Editing a nanobody against a DUF4279 domain-containing protein

The target is a DUF4279 domain-containing protein from Planococcaceae: MSSCTNIYCSLNFVSNEVVDLKEFRKDFQLYERLTWVKGDLQFPEYETSTRLESRITIRSEISENNDGESIINAFFEDLLQKKERLLQLKEIYSGEIFFEIIINLESDDSPIVRLQSPHLAFLTELDATLDSYVYDYKERA

The starting nanobody, numbered sequentially along its chain: QVQLVESGGGLVQAGGSLRLSCAASGFFVRGLAMAWYRQAPGKEREWVAAIAFYGNETKYADSVKGRFTISRDNAKNTVYLQMNSLKPEDTAVYYCYVDSEYDYWGQGTQVTVSA

This is the structural model for those sequences.
């Protein structure tokens, strides 16, 4: 029986300004599905469906086992090395940053989410929030 | 388990008011851009209102501006559409939409405005 529990995380940068995505793509691989610029059409066929804000999403790899610690650590270590660039972009675009940790629970797994002290300090320096979502699929398995 | 459920639709006379609710389960609406759309029979789906992903900025289609108000209660995981001064032209099925990893649409709630 393989574990179906998976864990991933993301950095989400939001601005009320039109942003230049090239400035982000220089240093980050963007999760394009959840990346857009203020004023972009959400649906091309509805010309009034413009985005109210810019959103840039950077997403981790997805863990396919109960151990998300490696995924979370690698994600934060990569972003920590780019901290000064994130702070610069935050100032340029008056951006707000929040992190998400997603846990899709399967079976009787008991996942652990652990942030190390440098990663907690990093969140504080970005003035960022951390949201954790747990989606419980156990009852259907 | 991930779903959006609209409620609050019904039959109302022109000039009346209705408040639609869109309750989310299996995910948070906080941090997600939310919108209301509507579709009248034989017509294309039409954007109505949107509320910003972050903050409380809102935008409305010209046909409803001044009459409709979109809002969000993150503690209740719910988005609302207050519809005032309703007109027969507002008759449609109203859908809420969440811009997340996947496009999530509600099943819709019928609003019928009689002359």
């Amino acid at each position: 029986m393989s574990s179906c529990t998976n864990i991933y995380c993301s950095l989400n940068f939001v601005s009320n300004e039109v942003v230049d995505l090239k400035e982000f793509r220089k240093d980050f691989q963007l999760y394009e599905r959840l990346t857009w610029v203020k004023g972009d059409l959400q649906f091309p066929e509805y010309e009034t469906s413009t985005r109210l804000e810019s959103r840039i999403t950077i997403r981790s790899e997805i863990s396919e086992n109960n151990d998300g610690e490696s995924i979370i650590n690698a994600f934060f270590e990569d972003l920590l090395q780019k901290k000064e660039r994130l702070l610069q972009l935050k100032e340029i675009y008056s951006g707000e940053i929040f992190f998400e940790i997603i846990i899709n629970l399967e079976s009787d797994d008991s996942p652990i989410v652990r942030l190390q002290s440098p990663h907690l300090a990093f969140l504080t320096e970005l003035d960022a929030t951390l949201d954790s979502y747990v989606y419980d699929y156990k009852e259907r398995a | 388990q991930v779903q959006l459920v609209e409620s609050g639709g019904g039959l109302v006379q022109a000039g009346g008011s209705l408040r639609l609710s869109c309750a989310a389960s299996g995910f948070f609406v906080r941090g997600l851009a939310m919108a209301w759309y509507r579709q009248a029979p034989g017509k294309e789906r039409e954007w109505v209102a949107a509320i910003a992903f972050y903050g409380n900025e809102t935008k409305y289609a010209d046909s409803v501006k001044g009459r409709f108000t979109i809002s969000r209660d993150n503690a209740k995981n719910t988005v609302y559409l207050q519809m005032n001064s309703l007109k027969p032209e507002d008759t449609a099925v109203y859908y809420c939409y969440v811009d997340s990893e996947y496009d999530y649409w509600g099943q819709g709630t019928q609003v019928t405005v009689s002359a």

All structures and binding effects here are model predictions, so experiments might show something different.

Step 1. With F28W, A33V and F53K, interaction with the target is predicted to be disfavoured. Binder Phe28 originally rests on target Tyr133, Ala33 has no stable partner, and Phe53 lies against target Val14, Glu53, Arg55 and Phe98. Lysine may suit that partly greasy patch poorly, but the variant cannot be placed reliably and no single edit can be blamed.

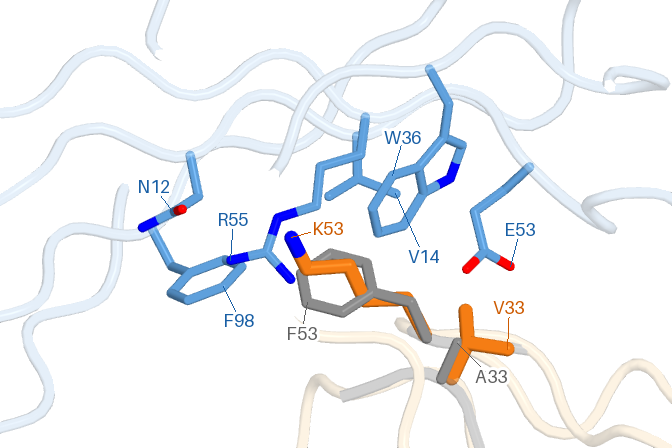
F53K and A33V, laid onto the earlier pose near target Val14, Trp36, Glu53, Arg55 and Phe98, with old side chains gray, new ones orange and target residues blue. These views use one predicted model apiece and draw its polar contacts as dashes; the text goes by what most predictions agree on, which may be fewer bonds.

Step 2. The F27L, Y97F variant should bind about as well as the working design. Binder Phe27 meets target Tyr135, and Tyr97 meets target Gln42 and Phe43. Both replacements are hydrophobic, which may preserve some packing, though their placement is uncertain. Neither is kept.

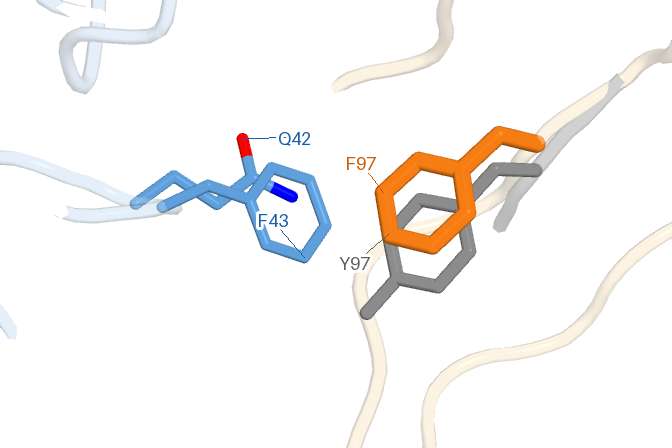
Y97F beside target Gln42 and Phe43.

Step 3. G55D versus the working design: weaker predicted binding. Binder Gly55, in CDR2, makes no lasting contact, and the variant has no dependable pose, so contacts do not explain the decline.

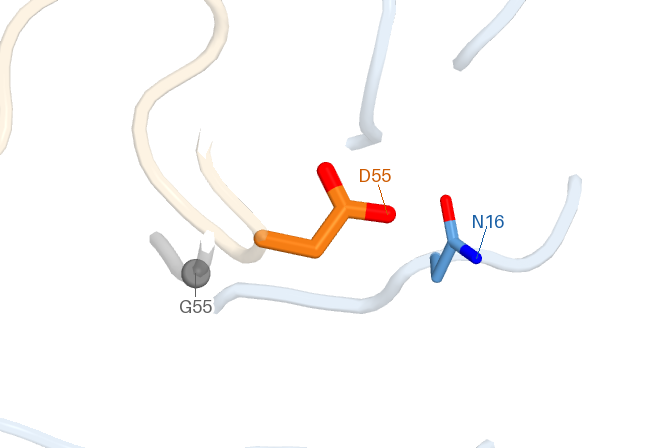
G55D near target Asn16.

Step 4. Under F53H, D99W and Y102E, the modelled interaction is disfavoured. Binder Asp99, in CDR3, pairs with target Arg51, hydrogen-bonds to Gln42 and leans on Trp36; tryptophan cannot supply its charge. The other edits alter the packing ring at 53 and a marginal contact with target Arg33. With the new pose unresolved, the lost charge is only one suspect.

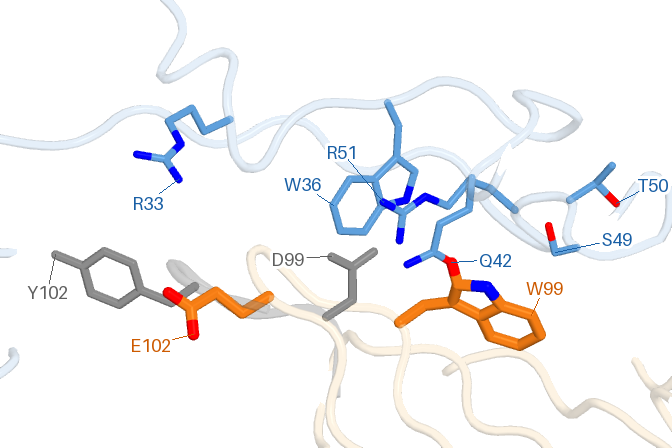
D99W and Y102E near target Arg33, Trp36, Gln42 and Arg51.

Step 5. The L32Y, F53A variant should bind far more tightly than the working design, and replaces it. In CDR1, Leu32 only grazes target Arg55, whereas Tyr32 lies against Arg55 and Phe98 and hydrogen-bonds to Glu100. Binder Ala53 gives up the ring's broad packing but keeps the backbone bond to target Glu53. Binder residues 26 and 28 also gain backbone bonds to target Tyr135 and Tyr133. Alanine may make room for tyrosine, although this step cannot separate their effects.

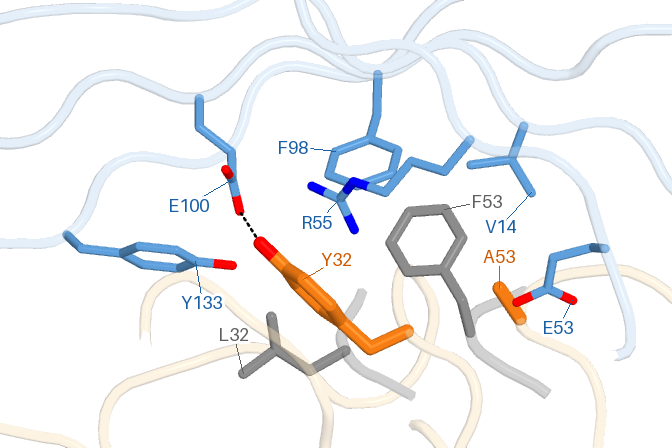
F53A and L32Y with target Val14, Glu53, Arg55, Phe98 and Glu100.

Step 6. A52M with D99M versus the working design: far weaker predicted binding. Binder Ala52 sits against target Leu52, and Asp99 now pairs with both target Arg33 and Arg51. Methionine could crowd the first site and cannot form salt bridges at the second, but no trustworthy pose emerges to check either idea.

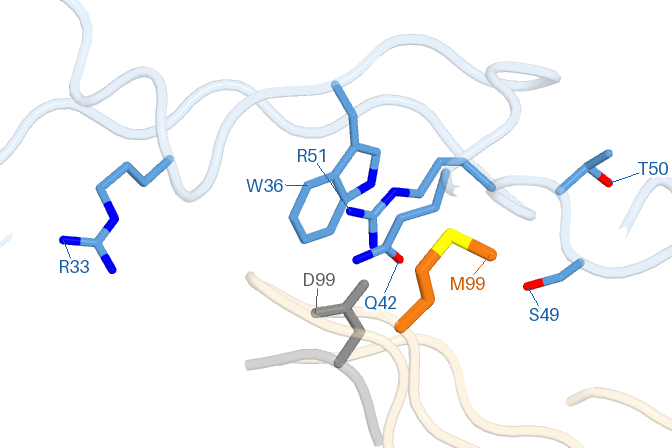
D99M among target Arg33, Trp36, Gln42 and Arg51.

Step 7. With F28V, interaction is predicted to be disfavoured. Binder Val28 retains the packing and backbone bond with target Tyr133 but no longer reaches Asp131. That shorter reach may be the cost, though binder Tyr37 also loses its hydrogen bonds to target Gln42 and Ser49.

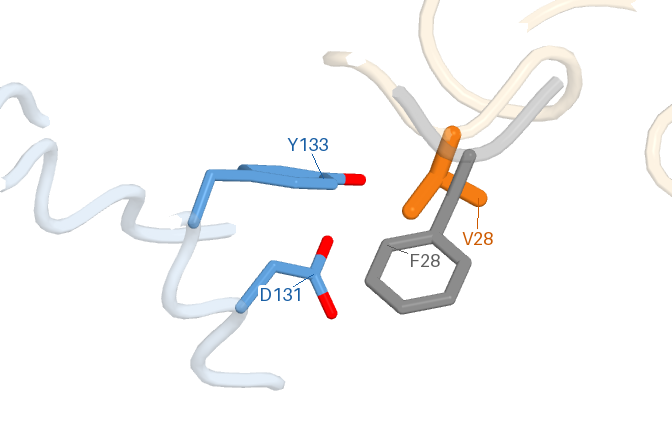
F28V beside target Asp131 and Tyr133.

Step 8. The D99E variant should bind more tightly, and it becomes the working design. Binder Glu99 keeps the salt bridges to target Arg33 and Arg51 and the contact with Trp36, while adding a hydrogen bond to Gln42. Its extra methylene probably lets the same charge reach these partners more comfortably. Binder Tyr97 also bonds to Gln42, as Tyr37 lets go.

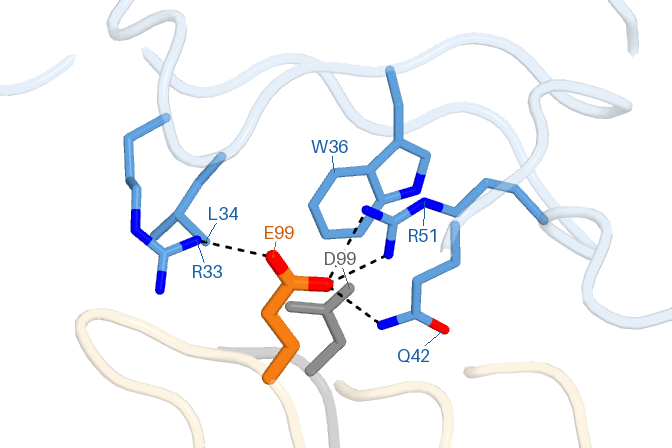
D99E with target Arg33, Trp36, Gln42 and Arg51.

Step 9. Y32L with A53F versus the working design: far weaker predicted binding. This undoes step 5, removing the tyrosine that engages target Arg55, Phe98 and Glu100 and restoring bulk beside target Glu53. The pose becomes uncertain, and Glu99 apparently cannot compensate.

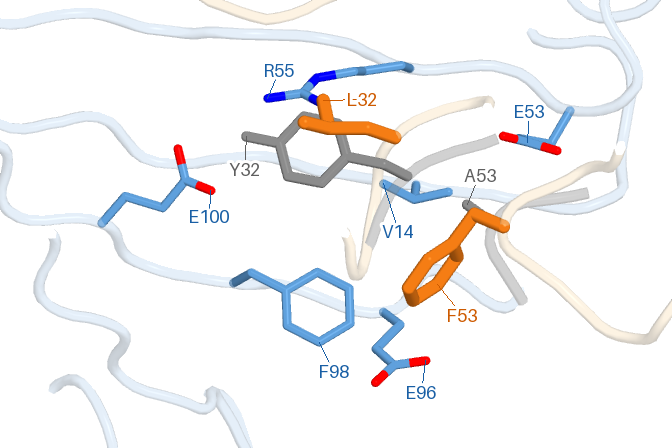
A53F and Y32L near target Val14, Glu53, Arg55, Phe98 and Glu100.

Step 10. Under A33P and A53F, the computed interaction is strongly disfavoured. Binder Pro33 gains packing on target Trp36, and Phe53 on Val14. However, binder Tyr32 loses target Phe98, and Tyr54 loses both Val14 and Phe98. The added ring may displace its neighbours, or proline may distort the backbone.

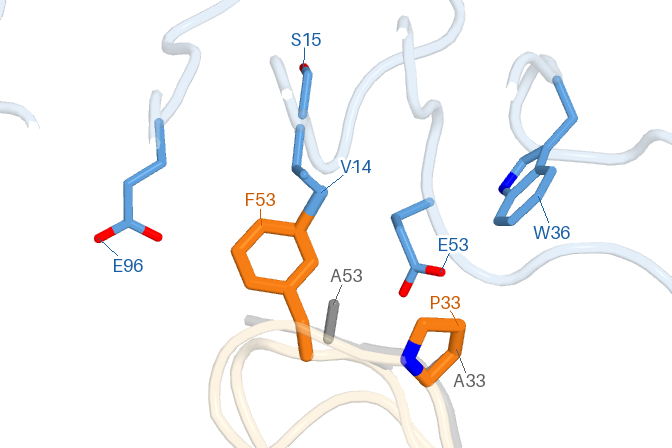
A53F and A33P near target Val14, Trp36 and Glu53.

Step 11. The Y32N variant should bind far less tightly than the working design. Binder Asn32 only brushes target Arg55, losing the packing on Phe98 and the bond to Glu100. This single edit isolates the value of Tyr32. Since asparagine offers polarity and leucine offers hydrophobicity, the site seems to favour tyrosine's combination of a flat ring and a distant hydroxyl.

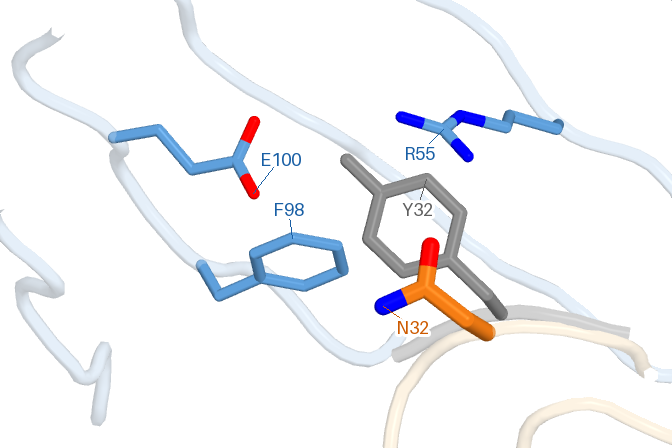
Y32N with target Arg55, Phe98 and Glu100.

Step 12. F27L with Y102R versus the working design: weaker predicted binding. Binder Phe27 now rests on target Tyr133, which leucine scarcely reaches. Binder Arg102 stays peripheral, like the tyrosine it replaces, but brings positive charge near target Arg33. Repulsion is plausible, especially as F27L was tolerated in step 2, but the edits are not separated.

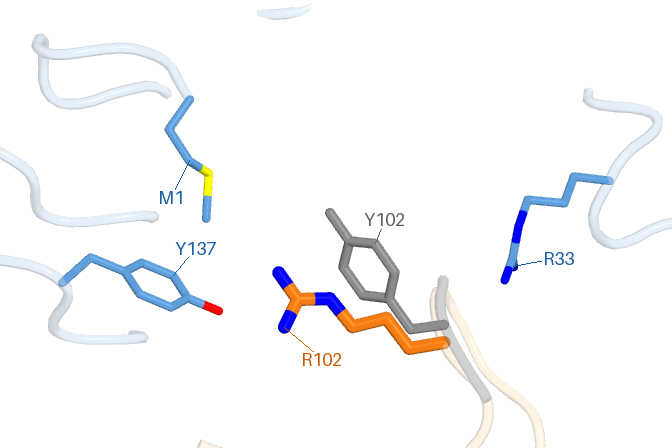
Y102R near target Arg33 and Tyr137.

Step 13. With E57S, interaction is predicted to be disfavoured. Binder Glu57, in CDR2, forms a salt bridge with target Lys38 and lies along Leu52. Short, neutral serine loses the bridge and most of the packing, which probably accounts for the decline.

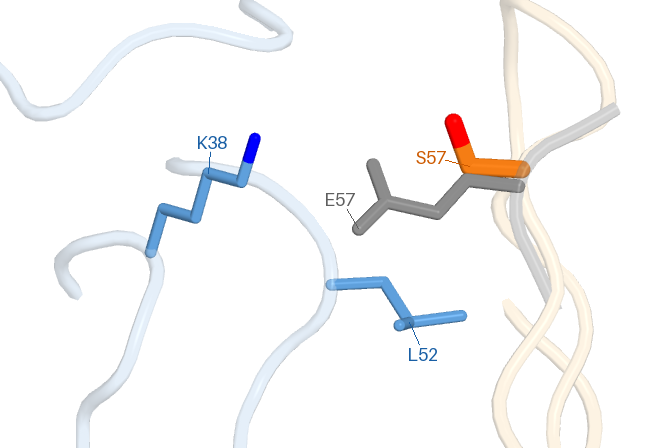
E57S beside target Lys38 and Leu52.

Step 14. The G26L, F28Y, Y97V variant should bind less tightly than the working design. Binder Leu26 and Tyr28 preserve their predecessors' contacts with target Asp131, Tyr133 and Tyr135. Val97, however, largely withdraws from target Gln42 and Phe43, where tyrosine supplied a hydrogen bond and packing. That is a likely cost, although contacts shift elsewhere too.

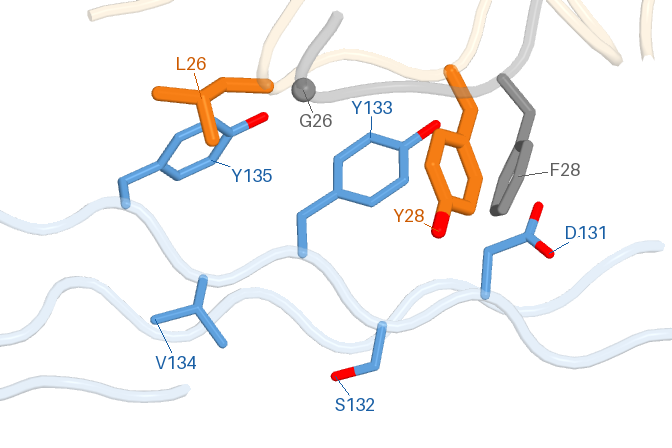
F28Y and G26L along target Asp131, Tyr133 and Tyr135.

Step 15. F28T, G31Y and Y54L versus the working design: stronger predicted binding, and all are carried forward. Binder Thr28 swaps ring packing for hydrogen bonds to target Asp131 and Tyr133, using a hydroxyl that the similarly shaped valine lacked. Where Gly31 made only glancing contact, binder Tyr31 packs on target Phe98 and bonds to Thr129 and, through its backbone, Arg55. Binder Leu54 keeps target Val14 and Glu96 but leaves Phe98, perhaps making room for the new ring. The credit belongs to the set.

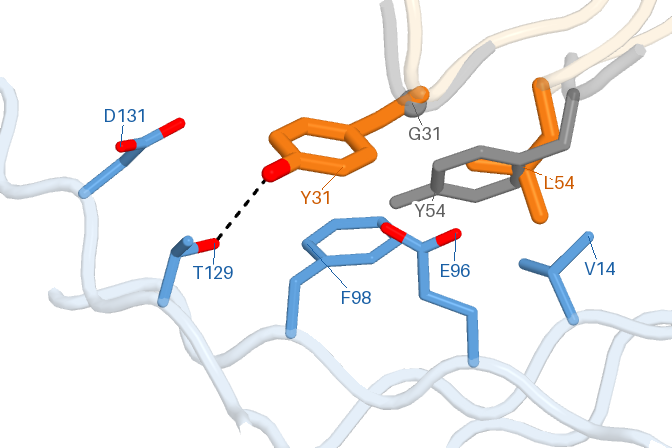
G31Y and Y54L with target Val14, Glu96, Phe98 and Thr129.

Step 16. Under G55D, the modelled interaction is essentially unaffected, and the edit is not kept. Binder Asp55 adds a hydrogen bond to target Asn16, perhaps offset by the cost of shedding water or losing glycine's flexibility. Comparison with step 3 shows that an edit's effect can depend on the surrounding design.

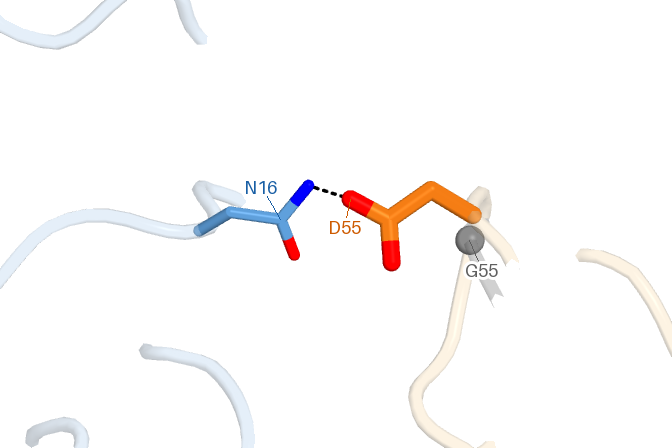
G55D beside target Asn16.

Step 17. The Y31R, A33P, A53F variant should bind far less tightly than the working design. Binder Arg31 keeps the tyrosine's partners and adds salt bridges to target Glu96 and Asp131. Pro33 reaches target Trp36, and Phe53 reaches Val14 and Phe98, while binder Thr28 loses its bond to Asp131. These mostly richer contacts do not explain the result. The A33P, A53F pair also fared badly in step 10, so arginine need not be at fault.

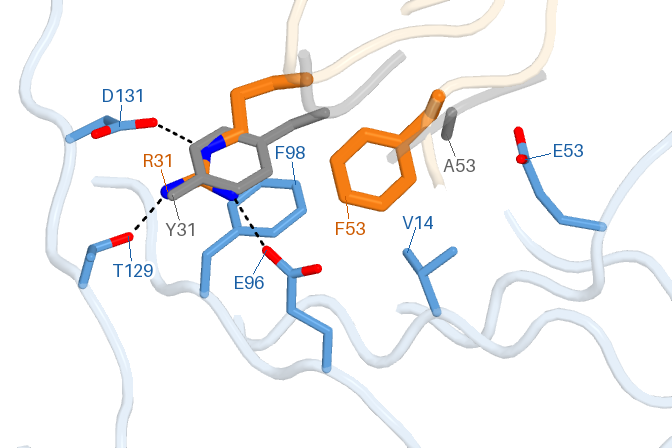
Y31R and A53F near target Val14, Glu96, Phe98, Thr129 and Asp131.

The best design overall comes from step 15 and carries F28T, G31Y, L32Y, F53A, Y54L and D99E. Its interface is modelled with confidence, and it is predicted to bind far better than the starting nanobody.

Final sequence: QVQLVESGGGLVQAGGSLRLSCAASGFTVRYYAMAWYRQAPGKEREWVAAIAALGNETKYADSVKGRFTISRDNAKNTVYLQMNSLKPEDTAVYYCYVESEYDYWGQGTQVTVSA

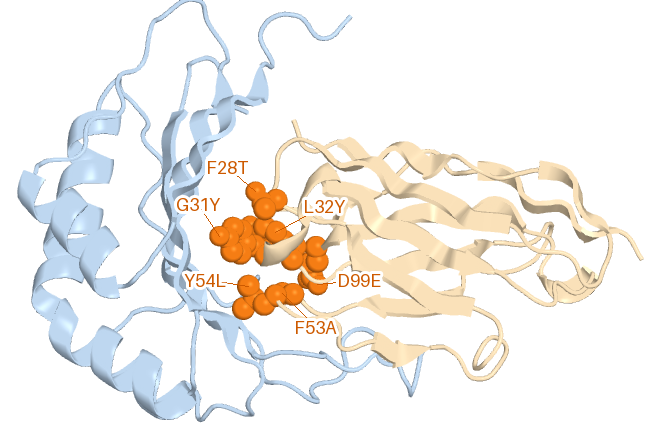
The final complex, with the target pale blue, the binder pale orange and side chains that differ from the start shown as orange spheres.

For this target, the predictions favour tyrosine at binder position 32, covering target Arg55 and Phe98 and reaching Glu100. They also favour glutamate at binder 99, facing target Arg33 and Arg51, and at binder 57, facing target Lys38. Single edits support each of these choices.

Evidence from combined edits points to threonine at binder 28 for target Asp131 and Tyr133, tyrosine at 31 for target Phe98 and Thr129, small alanine at 53, leucine at 54 for target Val14, and an aromatic ring at 97 for target Phe43. Binder Glu101 and Asp103, never varied, add salt bridges to target Arg59 and Arg33.

The predictions argue against shrinking binder residue 32, removing the negative charge at 57 or 99, losing touch with target Asp131 at 28, and pairing proline at 33 with phenylalanine at 53. They favour side chains that fit together on the target, since extra contacts alone do not reliably improve predicted binding.